A short β-strand flanked by loops and a helix poses a mixed chemical problem: a binder must pair with exposed backbone, cover small nonpolar side chains and accommodate the acidic residues among them. Here that site belongs to tRNA lysidine(34) synthetase TilS from an unclassified Chromobacterium, and the binder is a nanobody. All structures and outcomes below come from computed models judged at the interface, not from measurements.

Target sequence: PAAVPLAALDPTAECLVEEWGGVLSWEWRPRGLPAALLAQGLLLCPRQGGERLASAVGRKPVKNFLQEAGIAPPLRERWPLLCDAGGRLLALPGVAVDADLAAGPGWWPCWRPLPASSG

Starting nanobody: QVQLVESGGGLAKPGGSLRLSCVATGTFPAPEKMGWYRQAPGKDRELVAEISSDGRPNYADSVKGRFTISRDDAKNAVYLQMSDLKSEDTAVYYCNIILIPYYRGFVIRLIYWGQGTRVTVSS

The two are predicted to dock like this:
């Protein structure tokens, strides 16, 4: 699917993103994205290959995060990336937040894929 | 910012009635849909009733003929009249509204939920 701009979102709402067939929501967690990043406007982006995200033990490929989280193989290739307006990867919704950005309490994105309609 | 407050839940006997109310506060255009969902312990949240901006309702099969949904756009409110209550209606009931932001080229819906109001039906 195409990248979808998510203007400054109210984290108390769920966001149904029809082109991606899923619902983006937020939880307040001890380690999450600072509210200032949500206020700047975000993008829901497709994987291009080769993306990496900071972990507690260094930067890891996105595919490793998805495998380690048990995301079913059909969902991995189209799992959304959450990015800032400049294209910086911030999180894999439901899976991980960039460890360098999640220094303290903040918003943790959740992704709920919806069943395919008609089939 | 939008906030939804449910009221009207409580204890009822089988065959009884309750009326749930939900008022949305904040500034927003008329919602595309307003609705009621319920969640019993250990189960997923399920649709009970919804009503679109043109006033057309949609009901779960389990409540057809017993429950009536209505909306009052002047008050930003949605109501659920529950009649002929059964023990399987026991759940926490949540209202929601669905907004479409003013926005070209993308279909994004914002879904706001209330805090829930408990309905218990027991003898």
């Amino acid at each position: 699917p195409a990248a979808v701009p998510l203007a400054a979102l109210d984290p108390t709402a769920e966001c149904l993103v029809e082109e991606w067939g899923g619902v983006l929501s937020w939880e307040w967690r001890p380690r999450g994205l600072p509210a200032a990043l949500l206020a700047q406007g975000l993008l829901l982006c497709p994987r291009q290959g080769g993306e990496r995200l900071a972990s507690a033990v260094g930067r890891k490929p996105v595919k490793n995060f998805l495998q380690e989280a048990g995301i079913a193989p059909p969902l991995r290739e189209r799992w959304p990336l959450l990015c800032d307006a400049g294209g910086r990867l911030l999180a894999l919704p439901g899976v991980a937040v960039d460890a360098d950005l999640a220094a303290g309490p903040g918003w943790w994105p959740c992704w709920r894929p919806l069943p395919a309609s008609s089939g | 910012q939008v906030q939804l407050v449910e009221s009207g839940g409580g204890l009822a006997k089988p065959g009884g009635s309750l009326r749930l109310s939900c008022v949305a506060t904040g500034t927003f255009p008329a919602p595309e849909k307003m609705g009621w969902y319920r969640q019993a312990p250990g189960k997923d949240r399920e649709l009970v009733a919804e009503i679109s901006s043109d006033g057309r309702p949609n009901y779960a099969d389990s409540v057809k003929g017993r429950f009536t949904i209505s909306r009052d756009d002047a008050k930003n409110a949605v109501y659920l009249q529950m009649s002929d209550l059964k023990s399987e209606d026991t759940a926490v009931y949540y209202c929601n509204i669905i907004l479409i932001p003013y926005y070209r080229g993308f279909v994004i819906r914002l879904i706001y939920w209330g805090q829930g109001t408990r309905v218990t039906v027991s003898s």

Numbering is sequential along each chain, without an antibody scheme, and all mutations are in the binder. Initially, Arg109 and Ile111 of its third binding loop, CDR3, form backbone hydrogen bonds with target Leu16 and Glu14. Binder Phe106 covers target Val4 and Pro5, while binder Ile108 and Leu110 meet target Cys15.

## Round 1

As a result of mutating isoleucine 100 to proline and phenylalanine 106 to histidine, predicted affinity is gained. Position 100 makes no steady contact either way. His106 keeps a ring against target Val4 and Pro5 and adds a hydrogen bond to Glu19, which a phenyl ring cannot make. Neither mutation is tested alone, and both enter the running best.

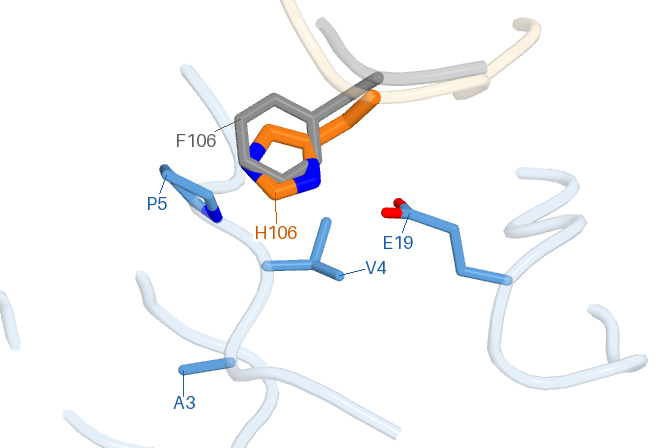
Phenylalanine 106 (gray) to histidine (orange), with target Val4, Pro5 and Glu19 in blue. In every panel, a dashed line is a polar contact in that particular model; only those that persist from model to model count as bonds in the text.

## Round 2

In this binder, changing tyrosine 102 to tryptophan and arginine 109 to valine reduces predicted binding. Trp102 still touches target Ala7 but loses the hydrogen bond to its backbone. Val109 stays paired with target Leu16 but cannot form the salt bridge to Glu18. Either change could be responsible, and both are dropped.

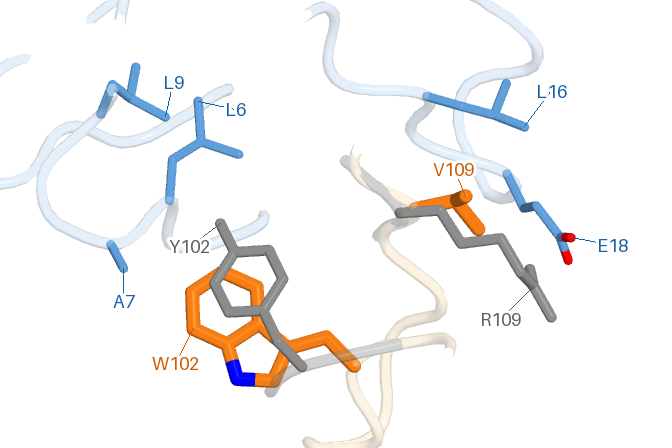
Arginine 109 to valine and tyrosine 102 to tryptophan, near target Ala7, Leu16 and Glu18.

## Round 3

Following mutation of leucine 110 to lysine and isoleucine 111 to phenylalanine, the modelled complex shows severely impaired binding. The original residues meet target Cys15 and Glu14, but the variant cannot be placed reliably. A charge against Cys15, or a bulky ring next door, may disrupt strand pairing. Neither is kept.

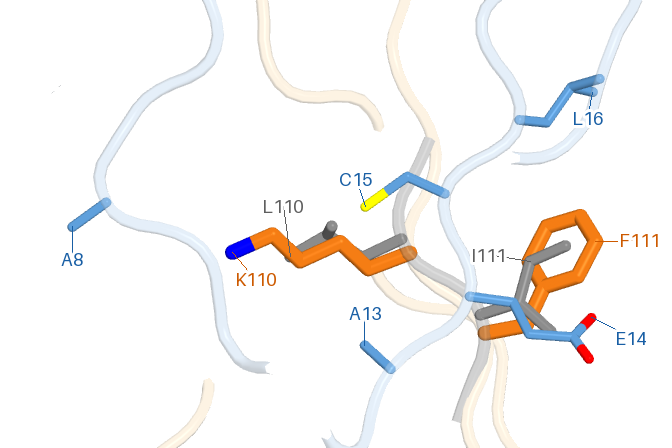
Leucine 110 to lysine and isoleucine 111 to phenylalanine, beside target Glu14, Cys15 and Leu16.

## Round 4

Changing arginine 109 to tyrosine registers as having little effect on predicted affinity. Backbone pairing and packing with target Leu16 survive while the Glu18 salt bridge disappears, suggesting that a large ring can stand in for the charge. Arg109 stays.

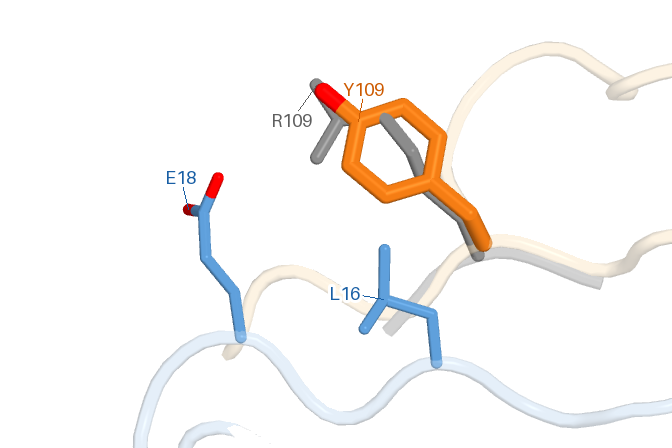
Arginine 109 to tyrosine, beside target Leu16 and Glu18.

## Round 5

Serine 53 to aspartate is essentially binding-neutral in the model. This CDR2 position has no steady target contact with either side chain, and the running best is unchanged.

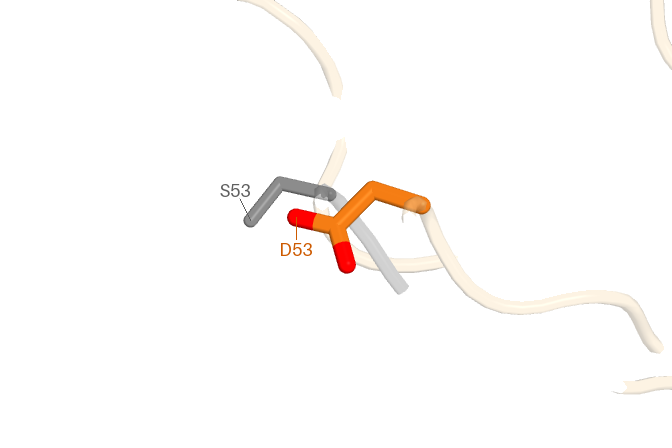
Serine 53 to aspartate, with no target residue close enough to draw.

## Round 6

In the variant with tyrosine 102 to phenylalanine and isoleucine 111 to methionine, predicted binding is weaker than in the running best. Lacking the hydroxyl, Phe102 loses its hold on target Ala7. Met111 keeps the backbone bond to target Glu14 and adds packing there and at Val23, so new contacts need not mean improvement. Both are discarded.

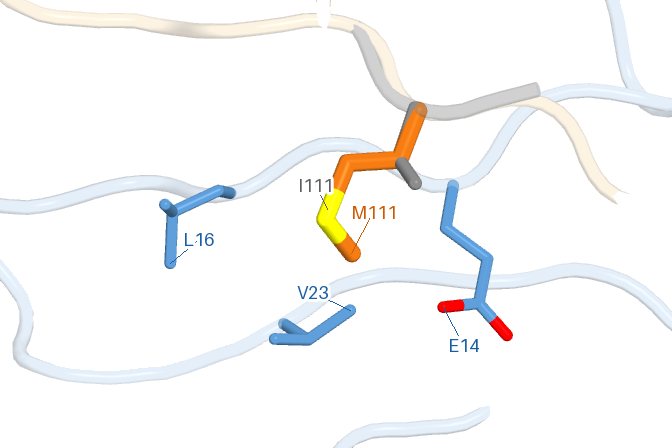
Isoleucine 111 to methionine, among target Glu14, Leu16 and Val23.

## Round 7

As a result of changing tyrosines 102 and 103 to histidine and arginine 109 to lysine, predicted affinity is neither appreciably gained nor lost. The histidines release target Ala7 and Pro5, while lysine preserves the Glu18 salt bridge. Binder Ile108 replaces Leu110 against target Cys15, and binder Val107 leaves target Glu18. Nothing is carried forward.

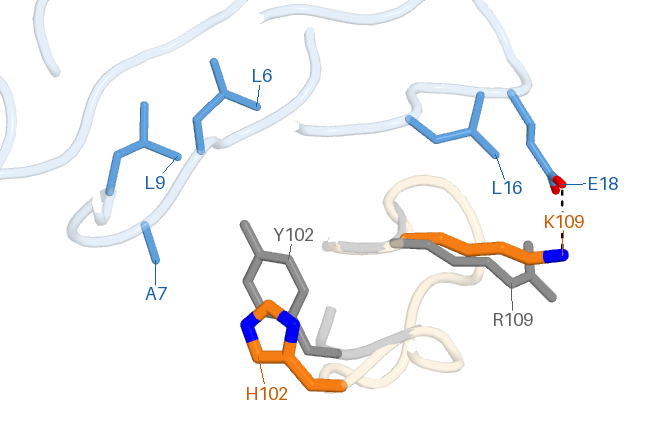
Arginine 109 to lysine and tyrosine 102 to histidine, near target Ala7, Leu16 and Glu18.

## Round 8

In this binder, mutating tyrosine 103 to phenylalanine, glycine 105 to valine and tyrosine 112 to glutamate sharply reduces predicted binding. Previously, Tyr103 and Tyr112 rest on target Pro5 and Ala13, and Gly105 grazes target Glu19. No dependable complex emerges afterward. Valine might strain the loop, or glutamate repel the acidic surface. All three are rejected.

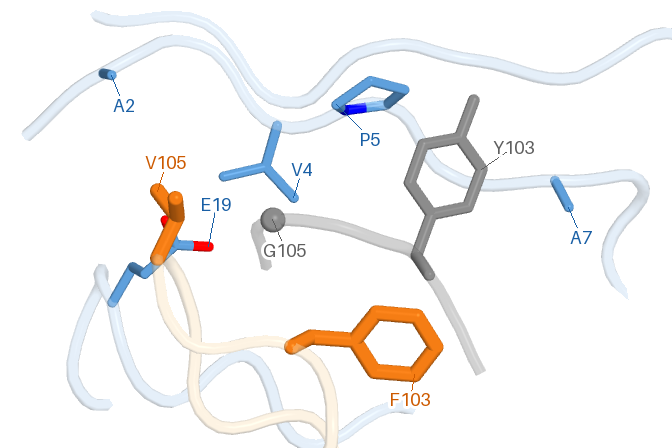
Tyrosine 103 to phenylalanine and glycine 105 to valine, overlaid on the earlier pose near target Pro5 and Glu19.

## Round 9

Following mutation of tyrosine 102 to valine, the modelled complex shows roughly unchanged binding. Contact with target Ala7 vanishes, while binder Val107 gains a backbone hydrogen bond to target Glu19. The bond to Ala7 thus seems dispensable, hinting that the partner mutations matter in rounds 2 and 6. Tyr102 remains.

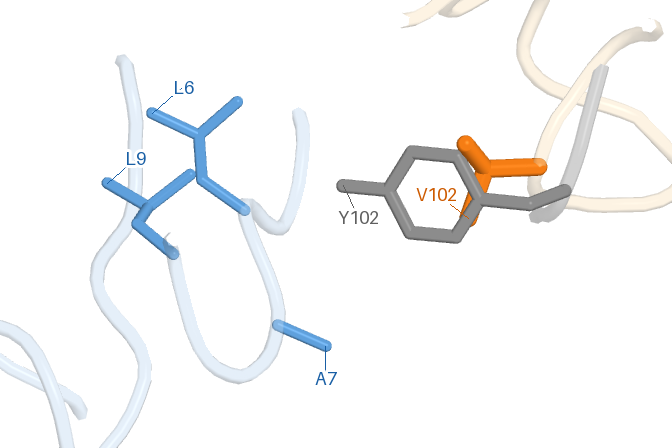
Tyrosine 102 to valine, near target Leu6, Ala7 and Leu9.

## Round 10

Changing tyrosine 102 to arginine, tyrosine 103 to isoleucine and arginine 109 to tyrosine registers as a predicted affinity gain. Arg102 has no steady contact, Ile103 reaches target Leu6 as well as Pro5, and Tyr109 lies across target Leu16 and Glu18. Binder Tyr112 also meets target Asp10. Broader packing may outweigh the lost polar bonds, but the credit belongs to the trio, which joins the running best.

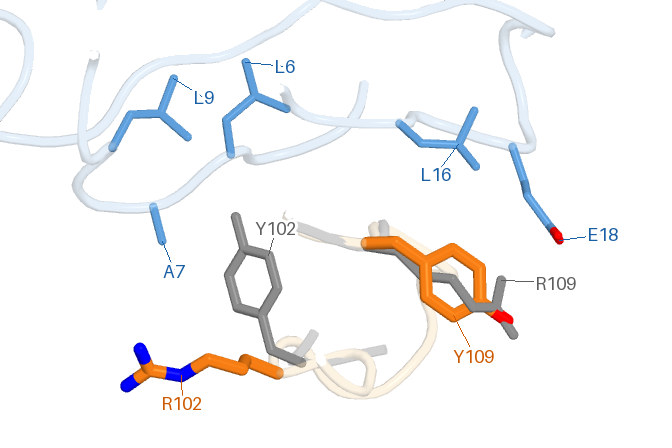
Arginine 109 to tyrosine and tyrosine 102 to arginine, near target Ala7, Leu16 and Glu18.

## Round 11

Valine 107 to glycine with isoleucine 108 to leucine is a loss for predicted binding. Gly107 keeps a backbone bond to target Glu18 but has no side chain to pack there. Position 108 moves from target Val4 to Leu6, Cys15 and Val17. Binder His106 loses target Glu19 and binder Ile103 loses target Leu6, suggesting a shifted loop. Neither mutation is retained.

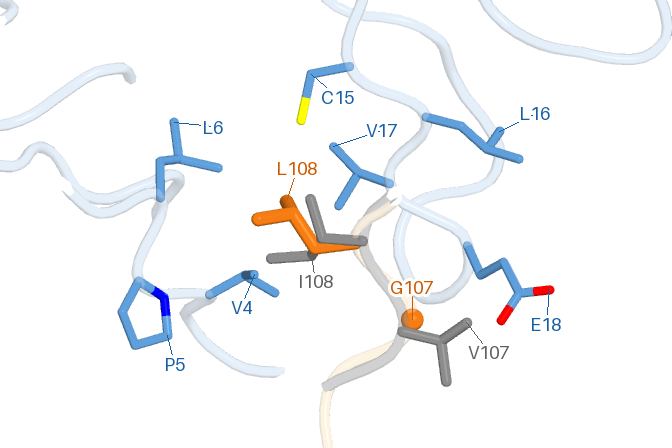
Valine 107 to glycine and isoleucine 108 to leucine, among target Val4, Leu6, Cys15 and Glu18.

## Round 12

In the proline 101 to valine variant, predicted binding is stronger than in the running best. Proline has no steady contact and valine only brushes target Ala7, so the effect is probably indirect. Removing proline's backbone constraint may let the loop resettle: binder Ile108 moves from target Val4 onto Leu6 and Cys15, although binder Val107 releases target Glu18. Val101 is adopted.

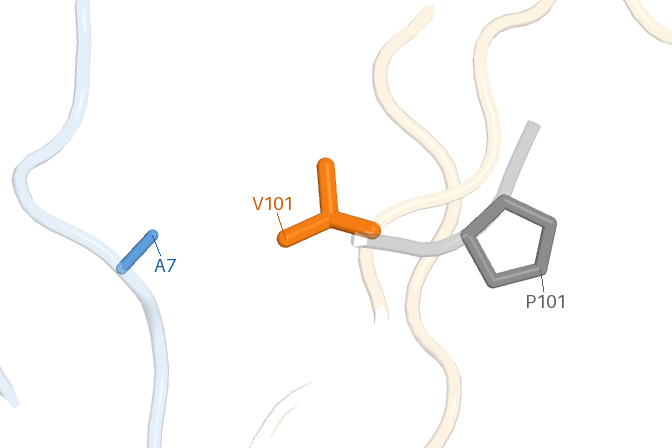
Proline 101 to valine, near target Ala7.

## Round 13

As a result of mutating isoleucine 103 to aspartate, histidine 106 to tyrosine and isoleucine 108 to leucine, predicted affinity falls. Charged Asp103 largely withdraws from the target's nonpolar Pro5, Leu6 and Ala7. Tyr106 retains packing but lacks the hydrogen bond to target Glu19. Leu108 adds target Val17, apparently without compensating. The set is dropped.

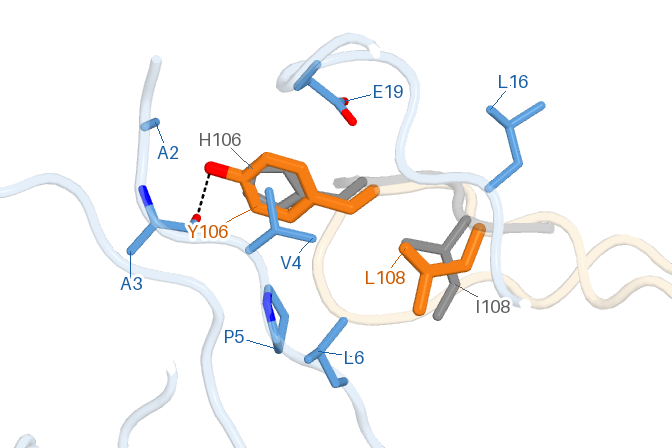
Histidine 106 to tyrosine and isoleucine 108 to leucine, near target Val4, Pro5, Leu6 and Glu19.

## Round 14

In this binder, changing isoleucine 103 to valine, isoleucine 108 to aspartate and isoleucine 111 to proline greatly reduces predicted binding. With no reliable arrangement to inspect, the causes are inferred. Valine offers less surface to target Pro5 through Ala7, aspartate brings charge to target Leu6 and Cys15, and proline lacks the amide hydrogen for pairing with target Glu14. None is kept.

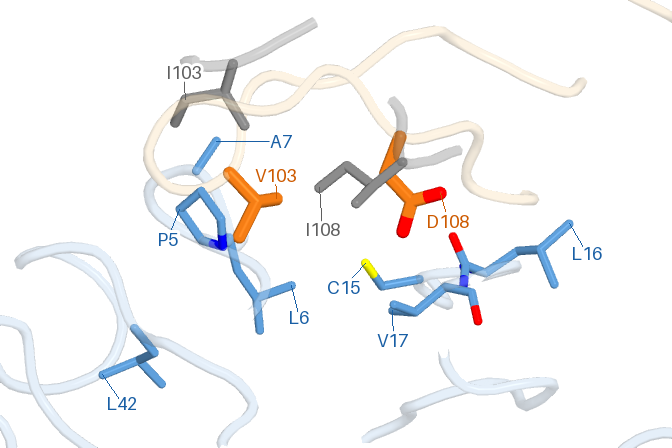
Isoleucine 108 to aspartate and isoleucine 103 to valine, overlaid on the earlier pose near target Pro5, Leu6 and Cys15.

## Round 15

Following mutation of tyrosine 109 to aspartate, predicted binding is severely impaired, and the binder's placement becomes uncertain. A ring covering target Leu16 and Glu18 gives way to a short carboxylate, which probably sacrifices packing and repels the glutamate. Tyr109 stays.

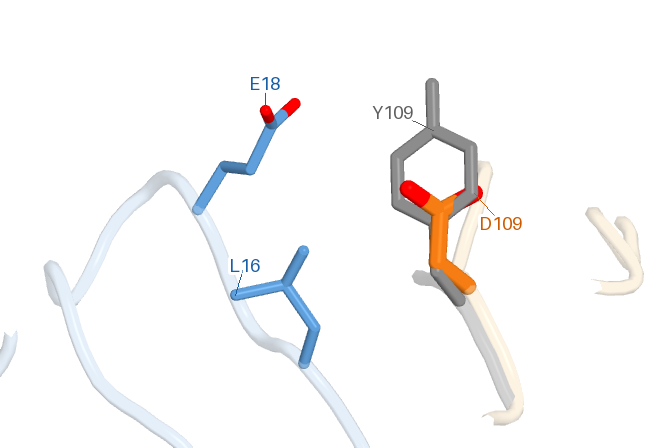
Tyrosine 109 to aspartate, overlaid on the earlier pose beside target Leu16 and Glu18.

## Round 16

Leucine 110 to aspartate with isoleucine 111 to threonine is a large loss for predicted binding. No trustworthy complex results, but both mutations plausibly strip nonpolar cover from target Cys15 and Glu14. As in round 3, charge at 110 is suspect but not isolated. Both are rejected.

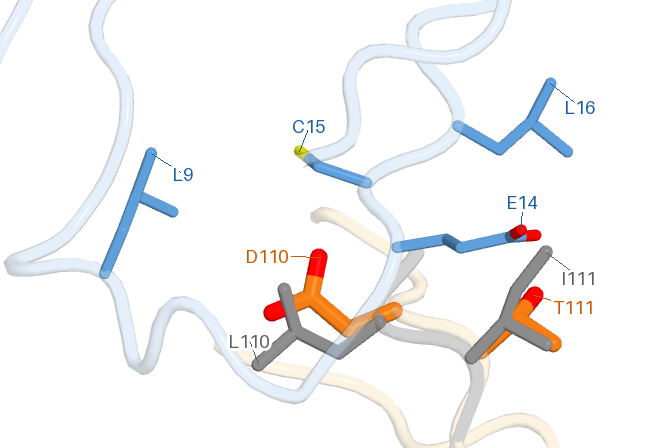
Leucine 110 to aspartate and isoleucine 111 to threonine, overlaid on the earlier pose beside target Glu14 and Cys15.

## Round 17

In the variant with isoleucine 103 to valine, histidine 106 to leucine and tyrosine 109 to serine, predicted binding is far weaker than in the running best. Val103 loses target Leu6 and Ala7, Leu106 loses target Pro5 and the Glu19 hydrogen bond, and Ser109 loses target Glu18. Binder Ile108 also leaves target Leu6. Pairing with target Leu16 persists, suggesting that backbone bonds need side-chain support. The running best stands.

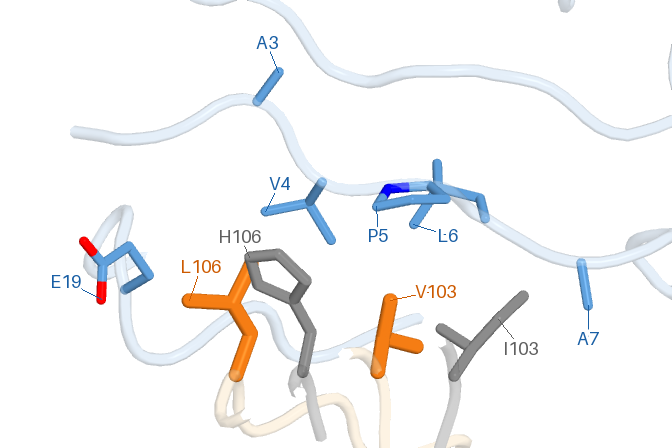
Histidine 106 to leucine and isoleucine 103 to valine, near target Val4, Pro5, Leu6 and Glu19.

## The resulting design

The overall best comes from round 12 and is predicted to bind far better than the starting nanobody. It carries Pro100, Val101, Arg102, Ile103, His106 and Tyr109.

Final sequence: QVQLVESGGGLAKPGGSLRLSCVATGTFPAPEKMGWYRQAPGKDRELVAEISSDGRPNYADSVKGRFTISRDDAKNAVYLQMSDLKSEDTAVYYCNIILPVRIRGHVIYLIYWGQGTRVTVSS

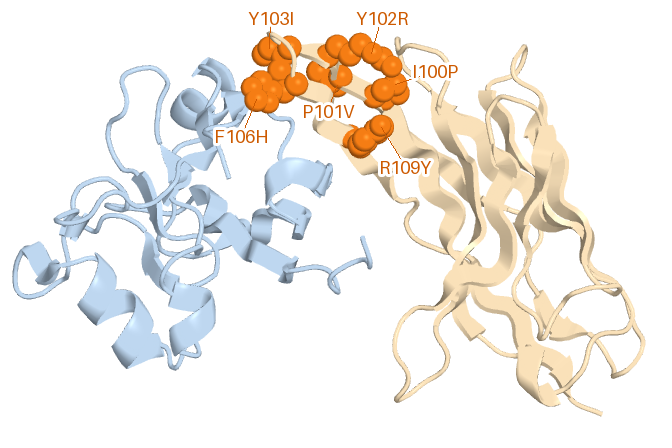
The final complex, with the target pale blue, the binder pale orange and mutated side chains as orange spheres.

The predictions favor a CDR3 whose backbone at 109 and 111 pairs with target Leu16 and Glu14, supported by nonpolar side chains. Binder Ile103 covers target Pro5 through Ala7, binder Ile108 and Leu110 share target Cys15, and binder Ile111, Tyr112 and framework Trp113 cover target Ala13 and Glu14. Position 106 fares best with histidine, which both packs and hydrogen-bonds to target Glu19. Position 109 suits a large side chain such as tyrosine, arginine or lysine. Valine is preferred to proline at 101, while 102 tolerates variety.

The clearest thing to avoid is aspartate at 109. Combined mutations also argue, less directly, against small residues there, acids at 103, 108 or 112, either charge at 110, proline at 111, and replacing Gly105 or Val107.